Interviewer: The binder covers a patch of strands and flanking loops on the NlpE N-terminal domain-containing copper resistance protein of Alistipes putredinis.

The target sequence is: MDPEGLGGRQVLVYEGTLPAASGDGITCVKLTIESREHSGDGTFTLERFYSEPDARRREVSVRRGRRYTLRGIPENADATVWQLVTEEGDETINLLKGGGDTLTLLDAKQRILPSVSGFELILKRKND

The starting 71-residue minibinder is: HMSEKEEKVKSFKKLLKLIRKFFKLMKEGKGSPKELQDLYNQSQEILKKFPEFRFFVQDEMLRSKKYLKNN

Structure prediction before any mutation:
Amino acid sequence: MDPEGLGGRQVLVYEGTLPAASGDGITCVKLTIESREHSGDGTFTLERFYSEPDARRREVSVRRGRRYTLRGIPENADATVWQLVTEEGDETINLLKGGGDTLTLLDAKQRILPSVSGFELILKRKND
Amino acid sequence: HMSEKEEKVKSFKKLLKLIRKFFKLMKEGKGSPKELQDLYNQSQEILKKFPEFRFFVQDEMLRSKKYLKNN
Repeated sequence: MDPEGLGGRQVLVYEGTLPAASGDGITCVKLTIESREHSGDGTFTLERFYSEPDARRREVSVRRGRRYTLRGIPENADATVWQLVTEEGDETINLLKGGGDTLTLLDAKQRILPSVSGFELILKRKND
Repeated sequence: HMSEKEEKVKSFKKLLKLIRKFFKLMKEGKGSPKELQDLYNQSQEILKKFPEFRFFVQDEMLRSKKYLKNN
């Protein structure tokens, strides 16, 4: 039953991996975005999993907060940027929306981060 | 003379070296409390200058902090 007719809740999931900064291993990243279909703002849940080769132990961190939508980066005034602000207010994460349902990490000045030692985060939308 | 991009790359490589040394000492049960604290502090100074690096190393920094608290 749809008592208000306000439009549906939308849940989007993005995933990616990168080398673990501690040494050998992989950090798996999962970003879940919740919003109403007609809203440019919403909430996020960002989960990180750590995995070493042959290891079954995983450490999970979870960050939650608000997602905002910004327009423009220095290289492209028409770019769409998702800005994630944690509930604690201690971290702001800027993500450039790209083709193929991708999100690419930006620095605080909205510039694409250079790839260093295999550290380049691109999240891709996961189908149901 | 070094561009902003080159300084950022150099700083990130240094951050990785500091974190990896901390984890090597931790794994081997070595390193004085002062040495471990110095590695952590240097890493935090880089993260203050380049907050965007936190995304890549947040979990490692939290694990390092927990280890220092318990030792």

How are edits judged?

Designer: Each step is compared with the reference, the best design so far. All structures and outcomes are predicted; none are measured.

Interviewer: Would Q58E make a stronger or weaker candidate?

Designer: Stronger, by prediction, so it becomes the reference. In binder helix 3, Gln58 only grazes target Arg48, Arg63 and Glu91. Glutamate forms salt bridges with both arginines, which probably outweighs repulsion from Glu91.

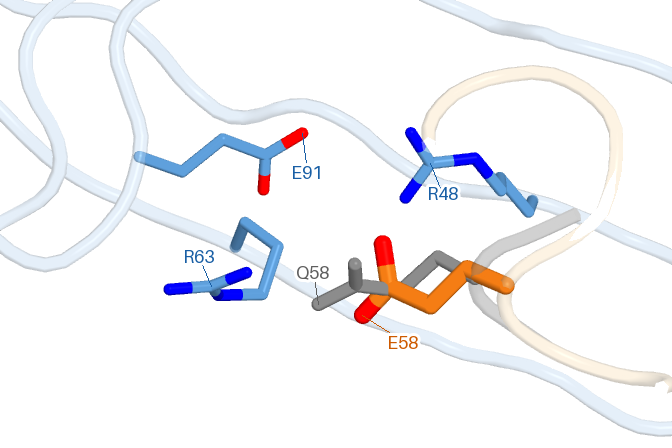
Q58E, with the old side chain gray, the new orange, and target Arg48, Arg63 and Glu91 blue. In every panel, a dashed line is a polar contact in that particular model; a bond that most other predictions lack is treated as absent in the text.

Interviewer: Do K8N, I19V and D59L reduce binding?

Designer: No, predicted binding rises greatly, and all three are kept. In helix 1, Asn8 gives up a salt bridge to target Asp107, while Val19 still contacts target Ala21. Binder Asp59 lies against target Tyr50, near the like-charged Glu59; leucine packs against both, plus Arg48, Phe49, Val60 and Ser61. Trading repulsion for packing plausibly helps, though no edit is isolated.

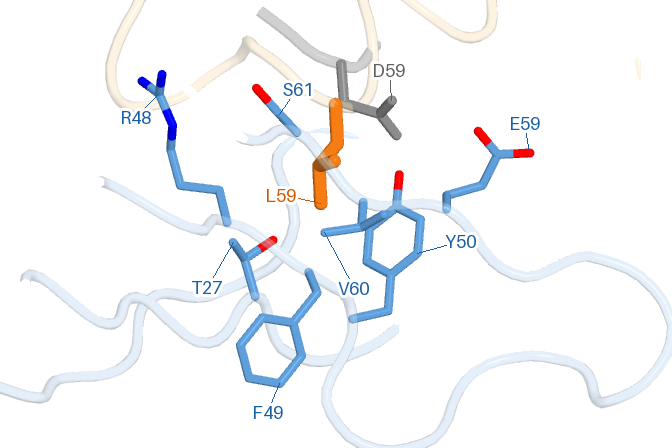
D59L with target Arg48, Phe49, Tyr50, Glu59, Val60 and Ser61.

Interviewer: Is binding impaired by F23Y?

Designer: No, it's predicted to be about the same, and the reference stays. Either ring in helix 1 rests on target Ser22, so the hydroxyl seems to add little.

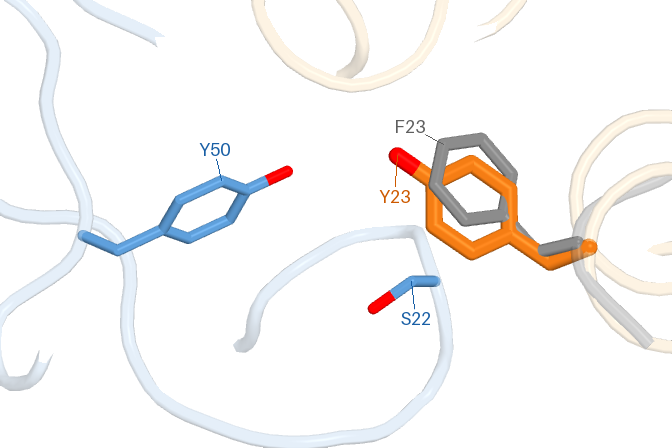
F23Y with target Ser22 and Tyr50.

Interviewer: Characterise the outcome of L59N, L62I and Y67F.

Designer: Greatly impaired binding, as modelled. Of leucine's broad contacts, Asn59 keeps only target Tyr50. Binder Ile62 pulls away from target Ser61, and position 67 has no lasting contact either way. Lost helix 3 packing is the likely cost.

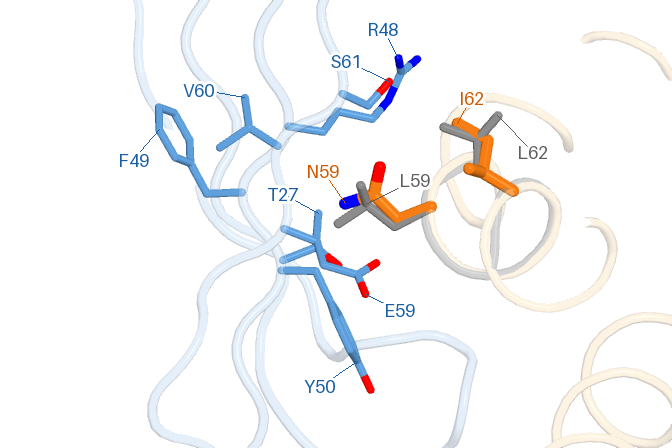
L59N and L62I with target Arg48, Tyr50, Glu59 and Ser61.

Interviewer: Would you expect F53L to destabilise the complex?

Designer: No, I'd expect it to be stabilised, and the edit joins the reference. Neither side chain at this helix 3 position steadily touches the target, so direct contacts don't explain the gain. Nearby, binder Pro51 picks up target Ala108 and binder Phe56 regains target Leu113, perhaps through repacking.

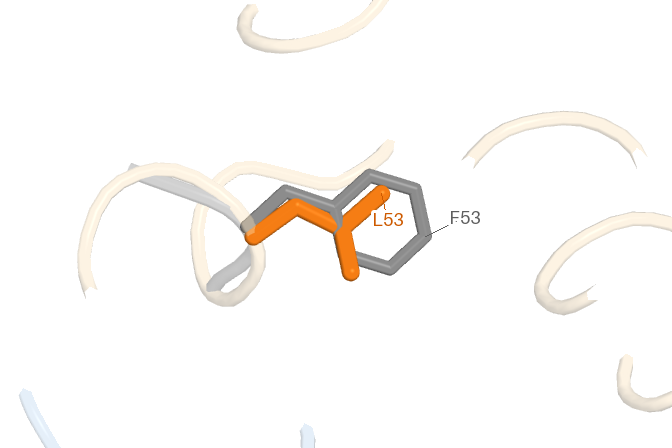
F53L, with no target residue close enough to draw.

Interviewer: Would K34E make a stronger or weaker candidate?

Designer: Neither; it's predicted to be equivalent and isn't kept. This helix 2 position makes no sustained target contact with either charge.

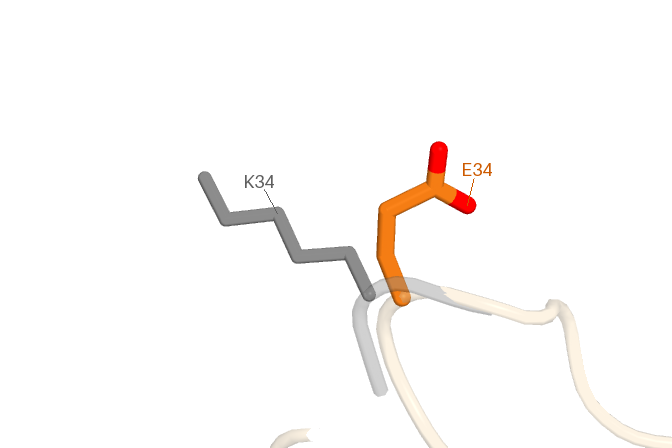
K34E, with no target residue within drawing range.

Interviewer: Do K5N, R20V and E60D reduce binding?

Designer: Yes, predicted binding falls sharply. In helix 1, Asn5 loses lysine's salt bridge to target Glu75 and its packing against Pro114. Binder Val20 cannot replace arginine's hydrogen bond to the target's Ala21 backbone. Binder Asp60 still hydrogen-bonds to target Tyr50 and adds backbone bonds, so I suspect the helix 1 losses, without being able to separate the three.

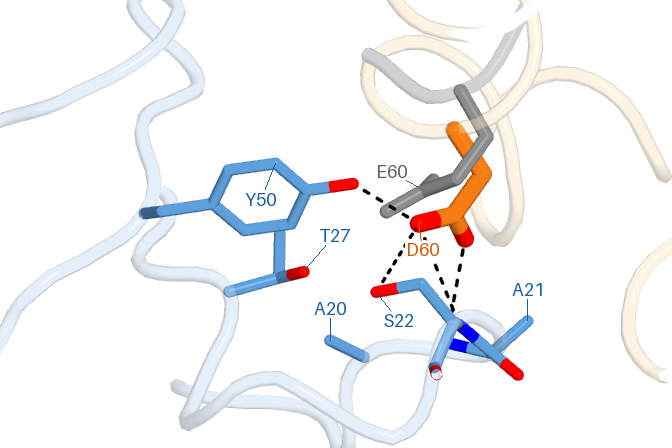
E60D with target Ala21, Ser22 and Tyr50.

Interviewer: Is binding impaired by E60Q?

Designer: Yes, severely, in the prediction. In helix 3, Gln60 still lies against target Ala21 and Ser22 but loses the hydrogen bond to Tyr50. Binder Arg63 also lets go of target Tyr50 and Arg56. The carboxylate may organise this polar network in a way the amide cannot.

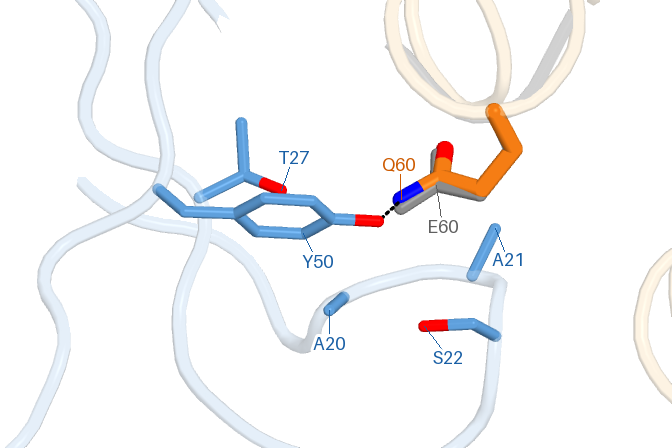
E60Q with target Ala21, Ser22 and Tyr50.

Interviewer: Characterise the outcome of F55H.

Designer: Much weaker computed binding. Phe55, in helix 3, nestles among target Leu18, Val29, Leu46, Ile93, Leu105 and Leu121. The smaller, more polar histidine keeps only Ile93 and Leu105, and its new hydrogen bond to target Arg48 apparently cannot compensate.

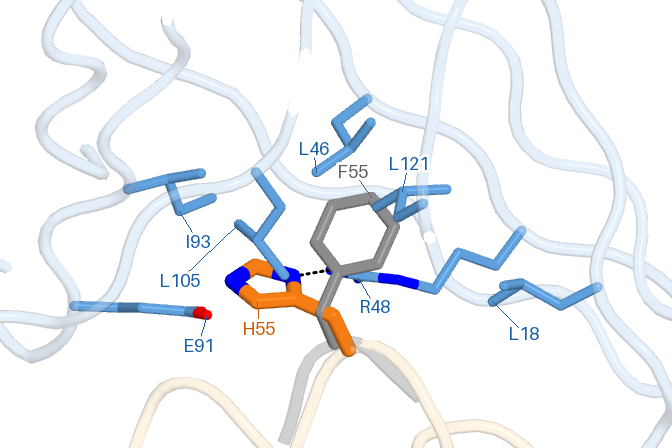
F55H with target Leu18, Leu46, Arg48, Ile93, Leu105 and Leu121.

Interviewer: Would you expect E4Q, F23L and F55Y to destabilise the complex?

Designer: Yes, I'd expect a large loss, and no reliable pose emerges. Binder Glu4 loses the charge that pairs with target Lys109 and Arg111, position 23 loses the ring lying on target Ser22, and binder Tyr55 would bring a hydroxyl to a hydrophobic pocket. Any could contribute.

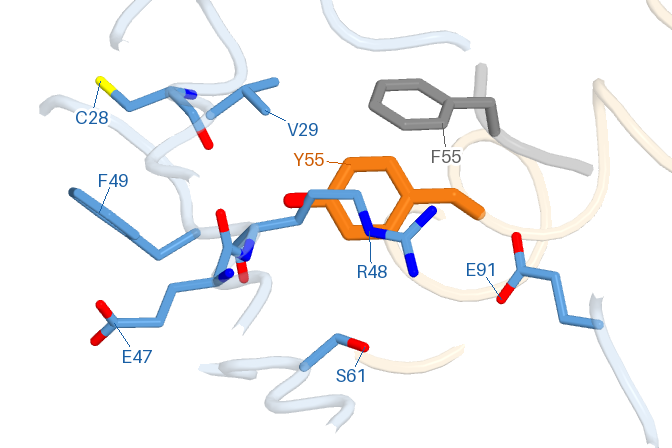
F55Y laid onto the reference pose, with target Val29, Arg48, Phe49 and Glu91.

Interviewer: Would R20A, E52I and F55R make a stronger or weaker candidate?

Designer: Far weaker, by prediction, with placement too uncertain to read new contacts. In the reference, binder Arg20 and Glu52 hydrogen-bond to the target backbone at Ala21 and Ala108, which nonpolar side chains cannot do. Binder Arg55 would also put a charge among the target's leucines, probably at a cost.

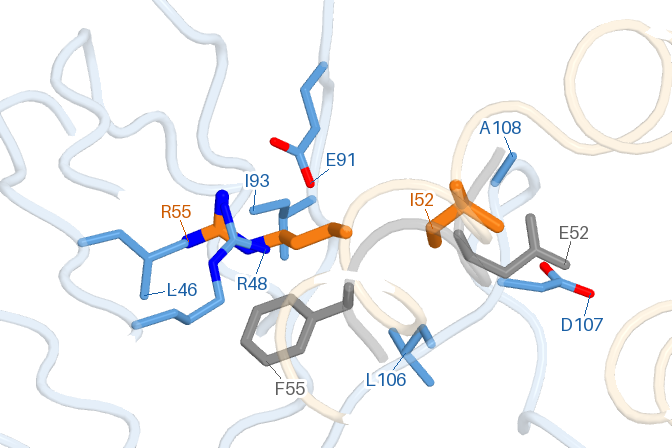
F55R and E52I laid onto the reference pose, with target Leu46, Ile93, Asp107 and Ala108.

Interviewer: Do F55E, L59K and R63Y reduce binding?

Designer: Yes, modelled binding drops steeply, leaving no trustworthy pose. Two hydrophobic residues in helix 3 become charged, and replacing binder Arg63 removes its salt bridge to target Glu59. The blame can't be apportioned.

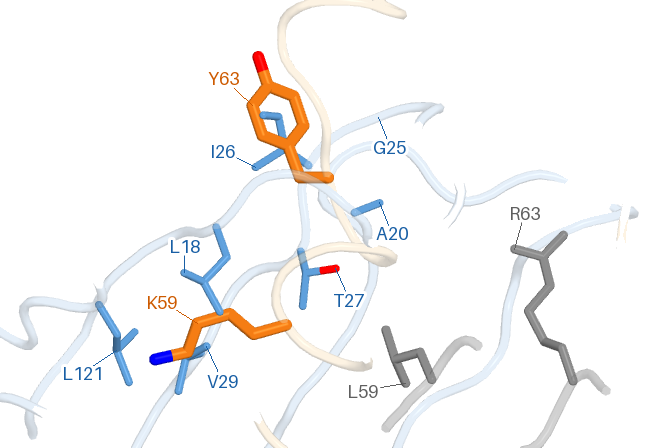
R63Y and L59K laid onto the reference pose, with target Leu18, Thr27, Val29 and Leu121.

Interviewer: Is binding impaired by F12L, E58Q and K66R?

Designer: Yes, it's predicted to be heavily impaired. In helix 1, Leu12 keeps target Val116 but no longer reaches Phe119. Binder Gln58 keeps target Arg48 but loses its hydrogen bond to Ser61. Binder Arg66 preserves the salt bridge to target Glu59, making the first two edits likelier causes.

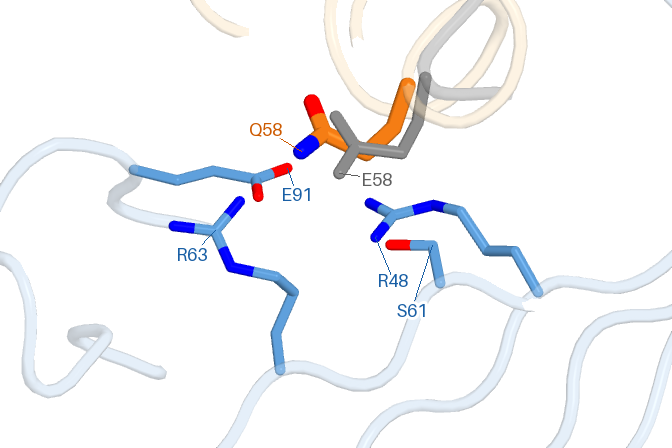
E58Q with target Arg48, Ser61, Arg63 and Glu91.

Interviewer: Characterise the outcome of R20T.

Designer: Weaker predicted binding. Binder Arg20 hydrogen-bonds to the target's Ala21 backbone and leans on Ser22, whereas threonine just brushes Ala21. It seems too short to hold that loop.

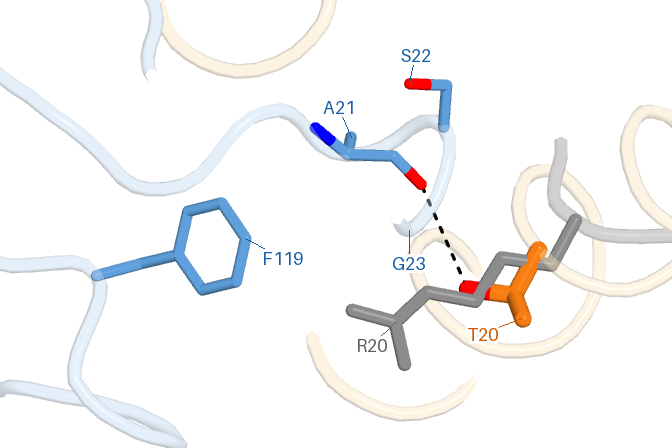
R20T with target Ala21, Ser22, Gly23 and Phe119.

Interviewer: Would you expect E58D, L59N and L62I to destabilise the complex?

Designer: Yes, I'd expect it to be less stable. Binder Asp58 recovers salt bridges to target Arg48 and Arg63 that Glu58 no longer makes in the reference. Binder Asn59 hydrogen-bonds to the target backbone at Arg48 and Ser61, but it and Ile62 again give up packing. The polar gains apparently fall short.

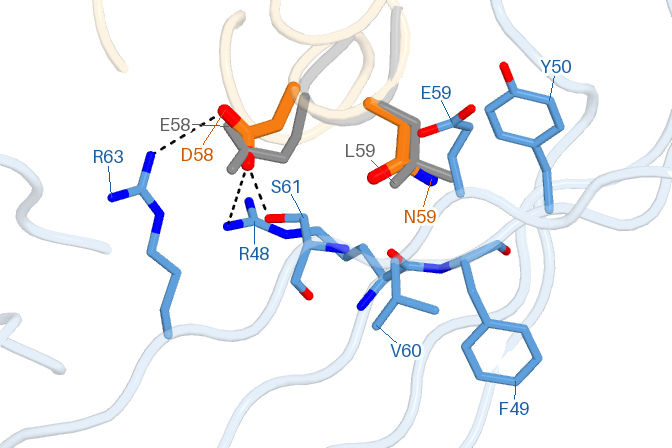
L59N and E58D with target Arg48, Tyr50, Ser61 and Arg63.

Interviewer: Would P51E make a stronger or weaker candidate?

Designer: Much weaker, as computed, with no dependable pose. Pro51 rests on target Ala108 from helix 3. Glutamate might alter the local backbone shape or meet repulsion from acidic target residues, but that's conjecture.

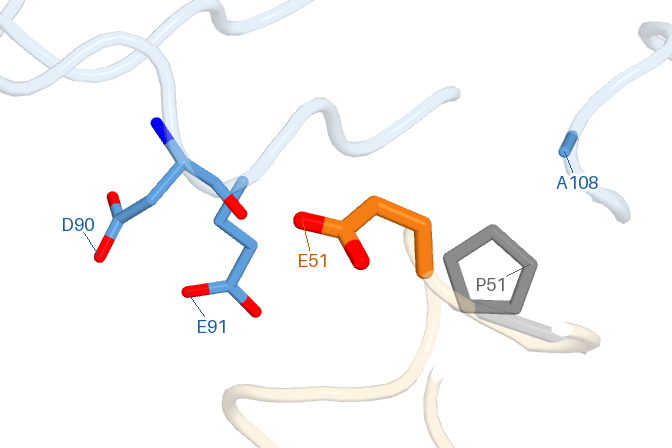
P51E laid onto the reference pose, with target Asp90, Glu91 and Ala108.

Interviewer: Does F56K reduce binding?

Designer: Yes, drastically in the prediction, and the pose is unresolved. Phe56, in helix 3, sits against target Leu18, Leu105, Leu113 and Phe119. Burying lysine's charge there is probably costly.

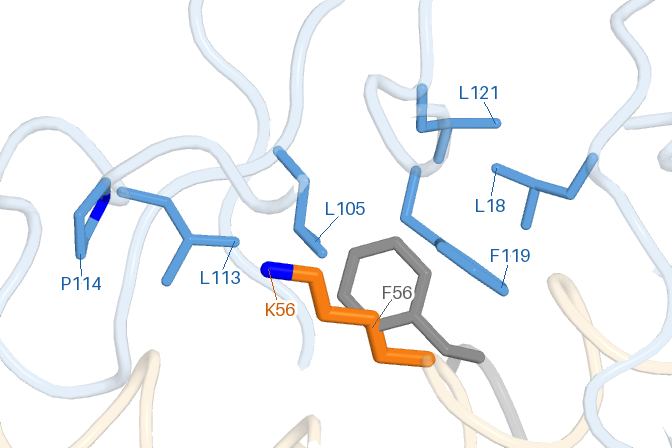
F56K laid onto the reference pose, with target Leu18, Leu105, Leu113 and Phe119.

Interviewer: Which design comes out best?

Designer: The one carrying K8N, I19V, F53L, Q58E and D59L. It's predicted to bind far better than the start, with a confidently modelled interface.

Its sequence is: HMSEKEENVKSFKKLLKLVRKFFKLMKEGKGSPKELQDLYNQSQEILKKFPELRFFVELEMLRSKKYLKNN

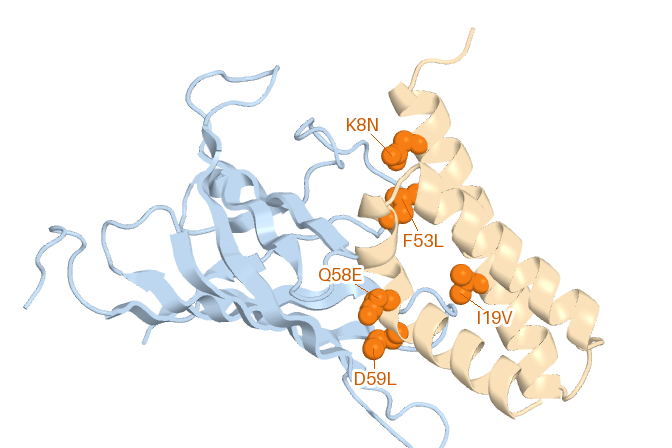
The final complex, with the target pale blue, the binder pale orange and changed side chains as orange spheres.

Interviewer: What does this target want from a binder?

Designer: The predictions favor a hydrophobic centre on helix 3: phenylalanines at 55 and 56 against the target's leucine-rich patch and, judging from combined edits, leucine at 59 beside target Tyr50. Around it they favor binder Pro51, Leu53, Glu58 near the target's arginines, and Glu60 bonded to target Tyr50. On helix 1, they favor Arg20 reaching the target's Ala21 backbone and, less certainly, Phe12 against target Phe119. They argue against polar or charged residues in the hydrophobic centre, shortening position 20, neutralising position 60, and putting glutamate at 51.